Interviewer: What chemical problem does this site pose?

Designer: The target, a putative transposase from Caldilinea or possibly one domain of it, presents strands that mix greasy side chains with charged ones. A binder has to cover the former without leaving the latter buried and unpaired. All structures and outcomes here are model predictions, plausible but unverified by experiment.

Interviewer: The target sequence is: MAQPPAHPTARMTRMEVLHPHYASLDIHKKTVVACALTTEPNGRLRRQIRTFGTMTAELLALGDRLQTLGVRTVVMESTSEFWKPVYDLLEGRFELLVVNA

The starting nanobody, numbered sequentially like the target, is: DVQLVESGGGLVQAGGSLGLSCAASGTISSMGIMGWYRQAPGKQREMVATSLIPELTSYADSAKGRFTISRDNAKNTVYLQMNSLKPEDTAVYYCNYFALFQRDDNNNYWGQGTQVTVSS

The first candidate carries M31I, S58F and R103P. How does it fare?

Designer: Predicted binding is about the same, so the start remains the working design. In CDR1, Ile31 keeps methionine's contact with target Glu77 but trades Ser24 for Val75 and Met76. In CDR2, Phe58 replaces a hydrogen bond to the target's Leu18 backbone with packing against Pro20 and Tyr22. In CDR3, Pro103 gives up a hydrogen bond to target Thr51. Gains and losses may cancel.

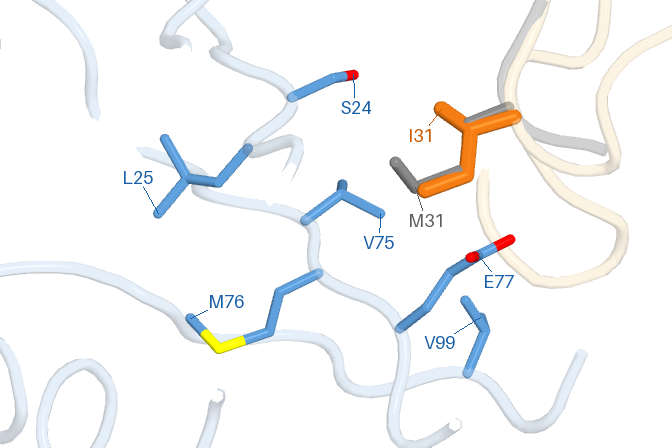
M31I beside target Ser24, Val75, Met76 and Glu77, with the old side chain gray, the new one orange and target residues blue. Throughout, dashed lines are the polar contacts of just the one model drawn; the text counts only contacts that most of the models share.

Interviewer: What about I53F, L56F and F101I together?

Designer: Predicted affinity decreases sharply, and no reliable bound arrangement emerges. In the working design, CDR2's Ile53 and Leu56 cover target Val75 and Tyr22, while CDR3's Phe101 spans Ser24, Leu25, Asp26, Val33 and Cys35. All three stay hydrophobic, so shape probably matters, though no single substitution can be blamed.

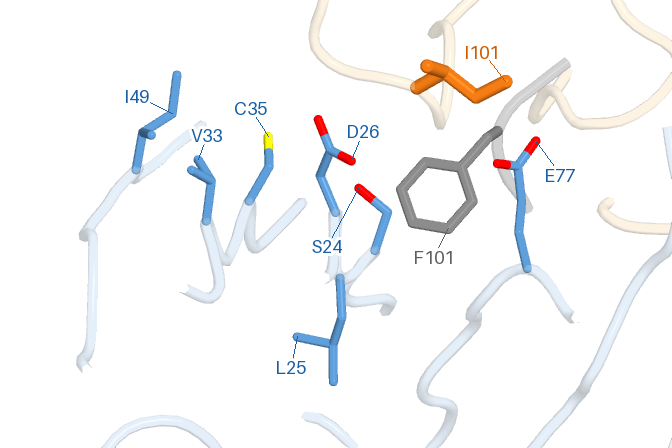
F101I near target Ser24, Leu25, Asp26, Val33 and Cys35.

Interviewer: And S30Q alone?

Designer: It is predicted to be harmless, without helping, and is not kept. This CDR1 serine hydrogen-bonds to target Glu77, whereas the longer glutamine only grazes Ala101 in a shifted pose. That hydrogen bond seems dispensable here.

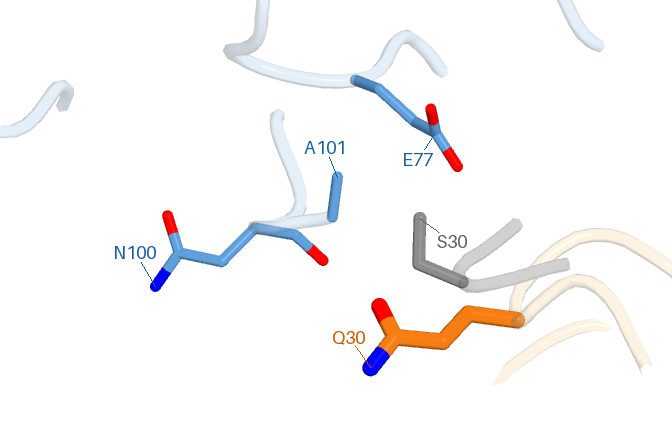
S30Q near target Glu77, Asn100 and Ala101.

Interviewer: What does M31L do?

Designer: Predicted affinity increases, and this becomes the working design. Leu31 rests against target Ser24 and Glu77 just as methionine does, and the binder's Ala99 even loses a backbone hydrogen bond to target Arg47 as the pose adjusts. The contacts don't explain the gain, though a less flexible side chain may cost less to fix in place.

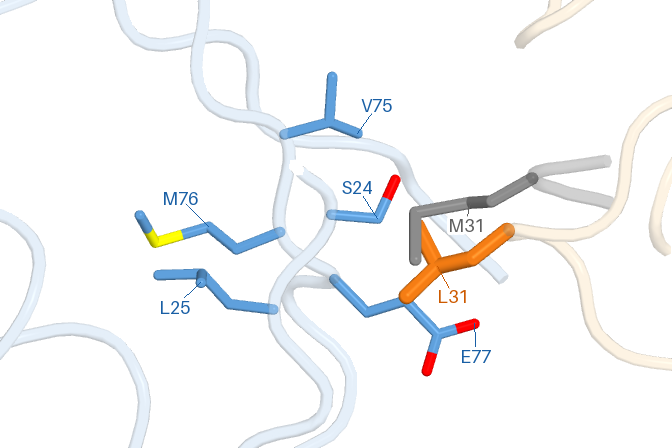
M31L beside target Ser24, Val75 and Glu77.

Interviewer: How about F98R, in CDR3?

Designer: That candidate is predicted to bind much worse. The phenylalanine lies against target Leu45 and Arg47, while arginine hardly reaches Leu45. An aromatic face suits both a leucine and the flat end of an arginine, so the substitution probably sacrifices that fit while bringing positive charges together.

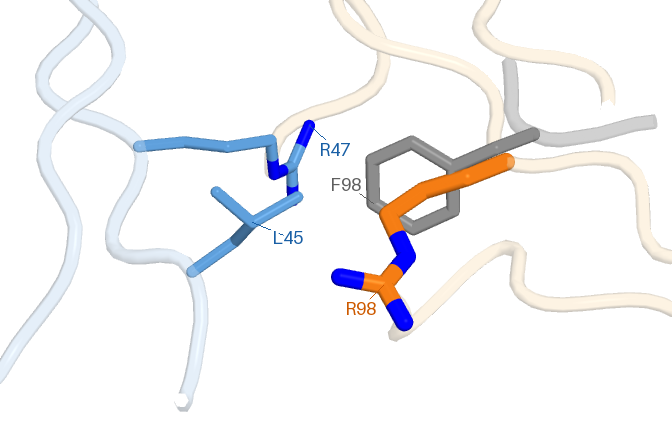
F98R near target Leu45 and Arg47.

Interviewer: What happens with L31N, L100E and N108S?

Designer: Predicted binding is far weaker, with no dependable pose. The binder's Leu31 normally meets target Ser24 and Glu77, Leu100 covers Cys35, Leu37 and Arg47, and Asn108 touches Met1. Making both leucines polar plausibly costs hydrophobic burial, even with Arg47 nearby to pair with a glutamate, but the effects can't be separated.

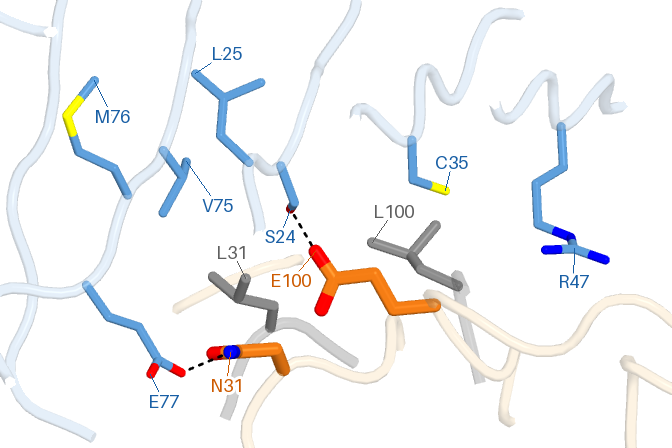
L100E and L31N among target Ser24, Cys35, Arg47 and Glu77.

Interviewer: Next come S30Q, P54A and L100P.

Designer: Together they are predicted to be helpful, and all three enter the working design. Gln30 exchanges serine's bond to target Glu77 for contact with Ala101. Ala54, in CDR2, has no steady partner where proline brushes target Val99. Pro100 touches less than leucine but keeps target Cys35 and the backbone hydrogen bond to Arg47.

As the pose shifts, CDR1's Ile33 settles against target Leu37 and Leu45, and framework Tyr37 hydrogen-bonds to the target's Gly43 backbone. Proline may stiffen CDR3 usefully, but the credit belongs to the combination.

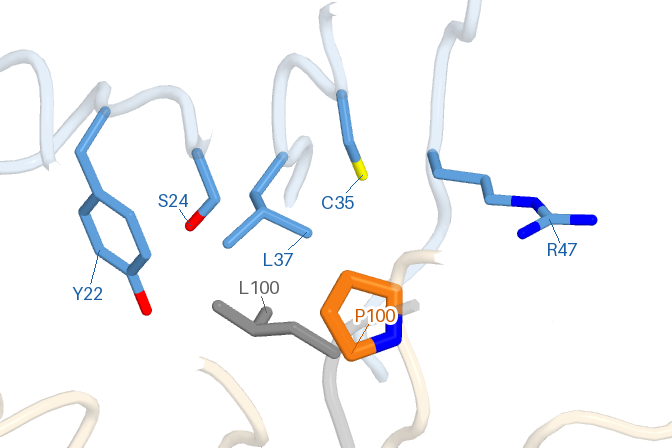
L100P beside target Cys35, Leu37 and Arg47.

Interviewer: What does F98L do in that setting?

Designer: It is predicted to be very harmful. The binder's Phe98 now spans target Leu37, Leu45 and Arg47, whereas leucine only skims Leu37. Framework Tyr37 and Met47 also lose their hold on target Gly43. Taken with the arginine result, this suggests the position needs the ring's breadth as well as its hydrophobicity.

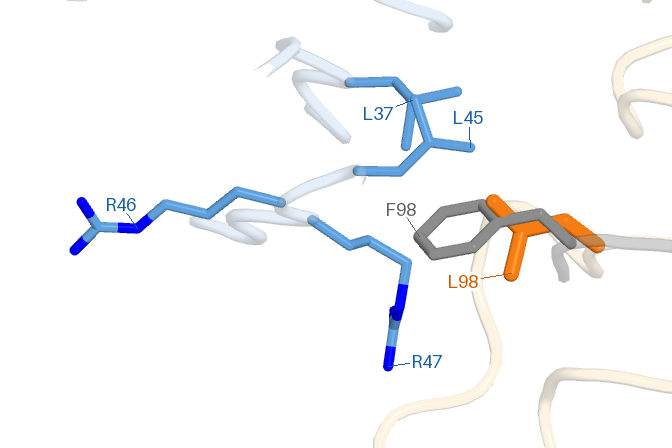
F98L near target Leu37, Leu45 and Arg47.

Interviewer: And F101Y?

Designer: Predicted affinity drops steeply. Tyrosine gains a hydrogen bond to target Ser24 and still meets Asp26 and Val33, but loses phenylalanine's packing against Leu25 and Cys35. The pose moves and the framework leaves target Gly43. Accommodating the hydroxyl apparently costs more than its bond returns.

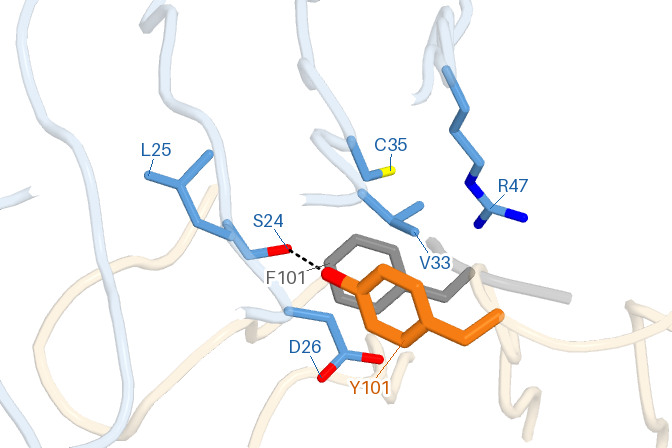
F101Y among target Ser24, Leu25, Asp26, Val33 and Cys35.

Interviewer: How do L56M, P100Y and N107T fare?

Designer: The candidate is predicted to bind far worse, and its placement is uncertain. In the working design, Leu56 lies on target Tyr22 and Thr73, Pro100 sits against Cys35, and CDR3's Asn107 scarcely meets Arg47. A bulky tyrosine could disturb the loop beside the target strand, but that is only one possible cause.

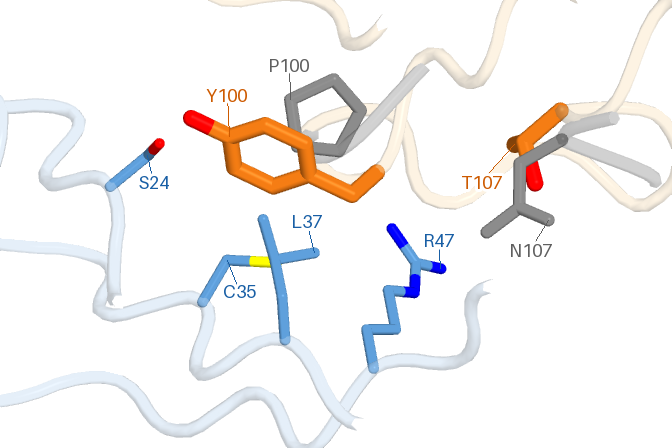
P100Y and N107T, laid onto the earlier design's pose, near target Cys35, Leu37 and Arg47.

Interviewer: What about Q30Y?

Designer: Predicted binding weakens greatly. Tyrosine touches target Ala101 as glutamine does, but the binder shifts, separating its Ile33 from target Leu45 and its framework from Gly43. The rigid ring may force a different seating that the slimmer serine and glutamine do not.

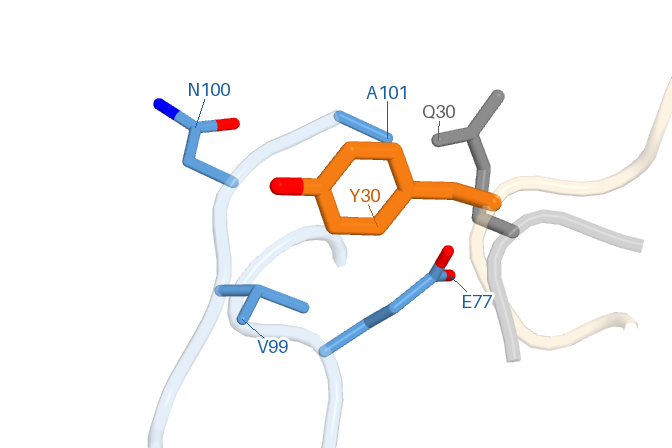
Q30Y near target Glu77, Val99, Asn100 and Ala101.

Interviewer: Then L52S, F101W and D104N?

Designer: These are predicted to be strongly harmful, leaving no credible pose. Serine removes the CDR2 leucine that covers target Tyr22, tryptophan enlarges the ring lying over Val33 and Cys35, and asparagine neutralizes a CDR3 residue with a backbone hydrogen bond to target Arg47. Crowding at binder position 101 would agree with the tyrosine result, but isn't isolated here.

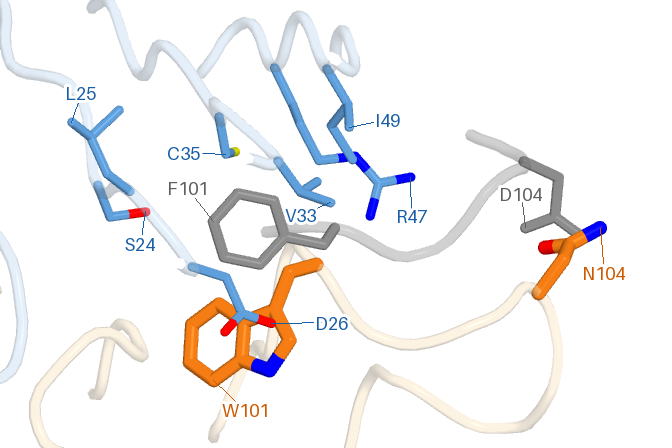
F101W and D104N near target Ser24, Val33, Cys35 and Arg47.

Interviewer: What does S58A do?

Designer: Predicted affinity decreases. Neither serine nor alanine holds a steady target contact here, so direct interactions don't explain it. The pose does move: binder Ile33 leaves target Leu45, and binder Tyr37 switches its hydrogen bond from Gly43 to Arg47. The effect may be indirect.

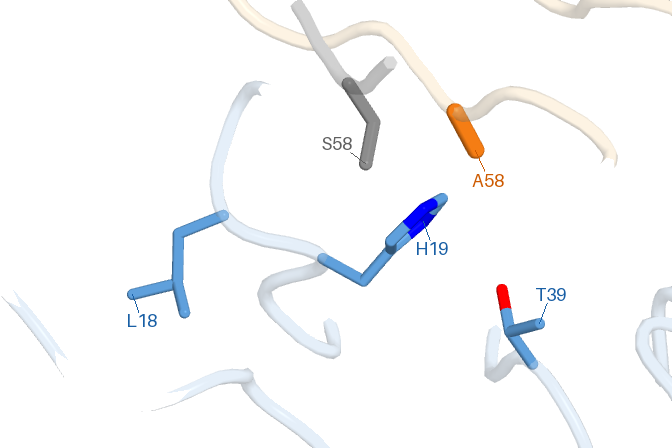
S58A near target Leu18, His19 and Thr39.

Interviewer: And I33L, L52V and I53F?

Designer: Predicted binding is much weaker. Leu33 keeps target Leu37 but loses Leu45, Val52 still meets Tyr22, and Phe53 keeps Val99 but loses Leu97. New contacts elsewhere, including a bond from binder Arg103 to target Thr51, evidently don't compensate. Together, these hydrophobic replacements seem to fit the surface less well.

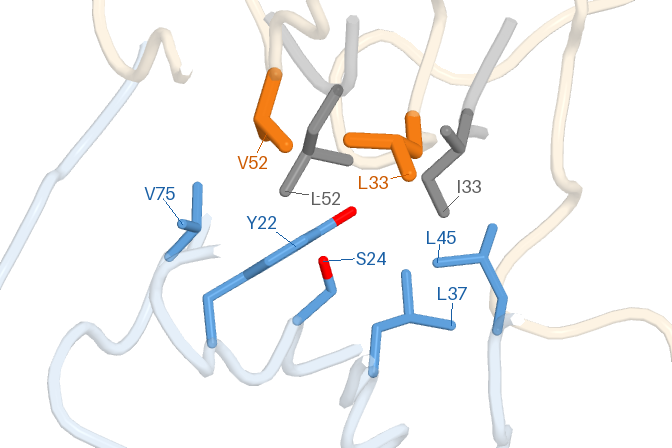
I33L and L52V near target Tyr22, Leu37 and Leu45.

Interviewer: How does S58N turn out?

Designer: It is predicted to bind better, and joins the working design. Asparagine makes only glancing contact with target Thr39, where serine has no steady partner, which hardly accounts for the gain. A polar group may suit this edge of the interface, although the earlier combination containing phenylalanine is tolerated in a different background.

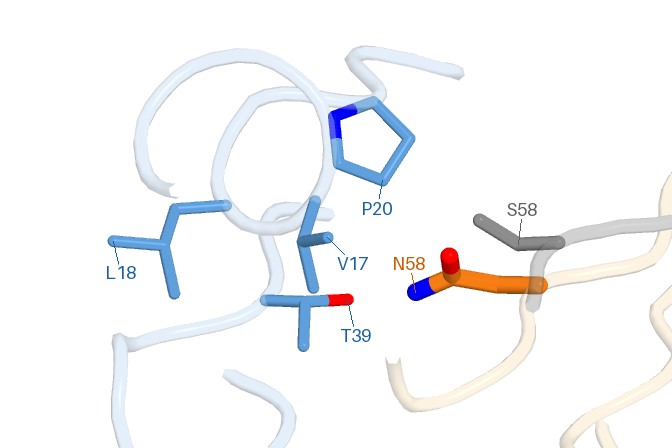
S58N near target Leu18, Pro20 and Thr39.

Interviewer: What if Q30S, L31M and P100L restore those starting residues?

Designer: Predicted affinity falls a long way. Ser30 regains its hydrogen bond to target Glu77, replacing glutamine's current bond to the Asn100 backbone. Met31 adds target Val75, and Leu100 adds Leu37. However, binder Phe98 loses that same Leu37, and binder Asp104 loses its backbone bond to target Arg47. Extra local contact may come at the expense of the overall fit.

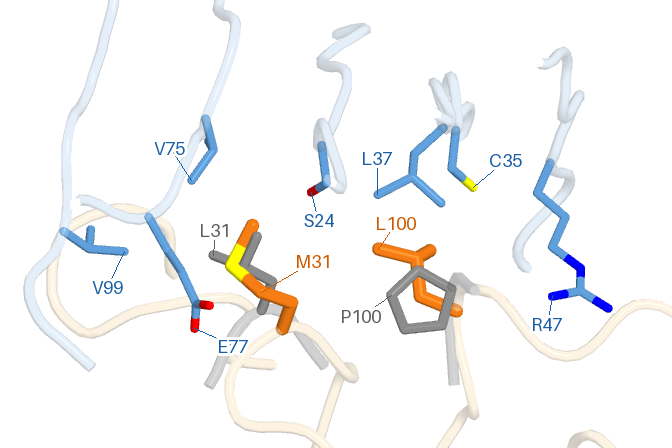
L31M and P100L among target Ser24, Cys35, Leu37, Val75 and Glu77.

Interviewer: What about L56D?

Designer: It is predicted to be severely harmful. The leucine nestles among target Tyr22, Thr73 and Leu97. Aspartate retains Leu97 and hydrogen-bonds to His19, but gives up the others and approaches the target's negative Glu95 in a changed pose. Lost hydrophobic cover and charge repulsion probably outweigh the new bonds.

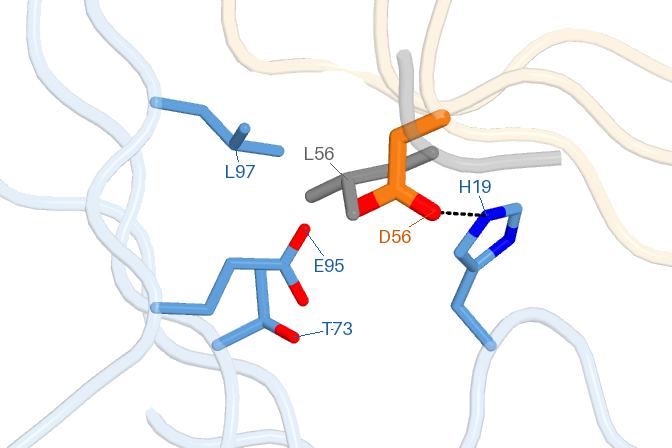
L56D, with the old binder laid onto the new pose, near target His19, Thr73, Glu95 and Leu97.

Interviewer: And Q30R, I53V and P100L?

Designer: That combination is predicted to bind much worse. Arg30 touches target Ala101 in place of glutamine's bond to Asn100, and the shorter Val53 keeps Val99 but loses Leu97. Leu100 again reaches target Leu37, while the framework comes away from Gly43. Both candidates that restore this leucine fare poorly in the predictions, though neither tests it alone.

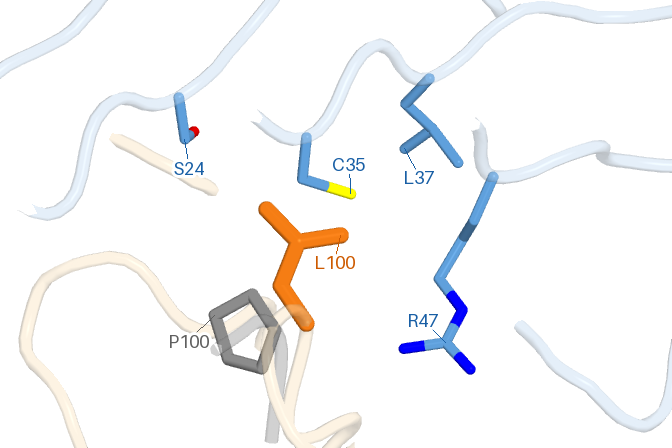
P100L beside target Cys35, Leu37 and Arg47.

Interviewer: What does N107I do?

Designer: Predicted affinity is essentially unchanged, so it is not adopted. Isoleucine leans on target Arg47, which asparagine only brushes, but binder Gln30 loses its hydrogen bond to the target's Asn100 backbone. The two may offset each other.

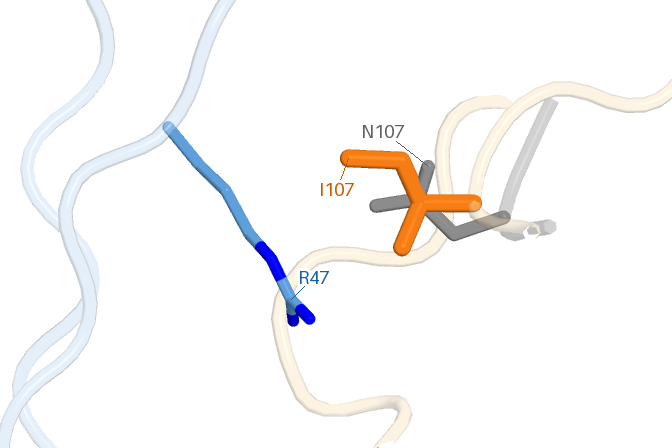
N107I beside target Arg47.

Interviewer: Which design is best overall?

Designer: The one carrying S30Q, M31L, P54A, S58N and L100P. It is predicted to bind far better than the start, and its interface is modelled with confidence. Its sequence is: DVQLVESGGGLVQAGGSLGLSCAASGTISQLGIMGWYRQAPGKQREMVATSLIAELTNYADSAKGRFTISRDNAKNTVYLQMNSLKPEDTAVYYCNYFAPFQRDDNNNYWGQGTQVTVSS

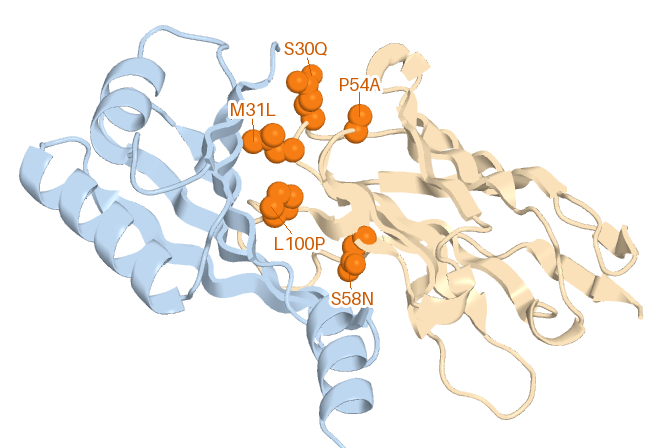
The final complex, with the target pale blue, the binder pale orange and side chains that differ from the start as orange spheres.

Interviewer: So what does this target want from a binder?

Designer: The predictions favor phenylalanine at two CDR3 positions: 98, over target Leu37, Leu45 and Arg47, and 101, over Ser24 to Asp26, Val33 and Cys35. Between them, binder Pro100 joins Gln102 and Asp104 in backbone hydrogen bonding to target Arg47, which also forms a salt bridge with binder Asp105.

Around that core, they favor branched hydrophobic side chains: Leu31 against target Ser24 and Glu77, Ile33 on Leu37 and Leu45, Ile53 on Leu97 and Val99, and Leu56 on Tyr22, Thr73 and Leu97. The evidence for both isoleucines comes only from combined substitutions. At the edges, binder Gln30 and Asn58 are suitable polar residues, and framework Tyr37 and Met47 meet target Gly43, contacts often lost in candidates predicted to be weaker.

The predictions argue against arginine or leucine at binder position 98, tyrosine at 30 or 101, aspartate at 56 and alanine at 58. More broadly, they favor preserving the fit over the target's hydrophobic patches rather than trading it for an extra hydrogen bond.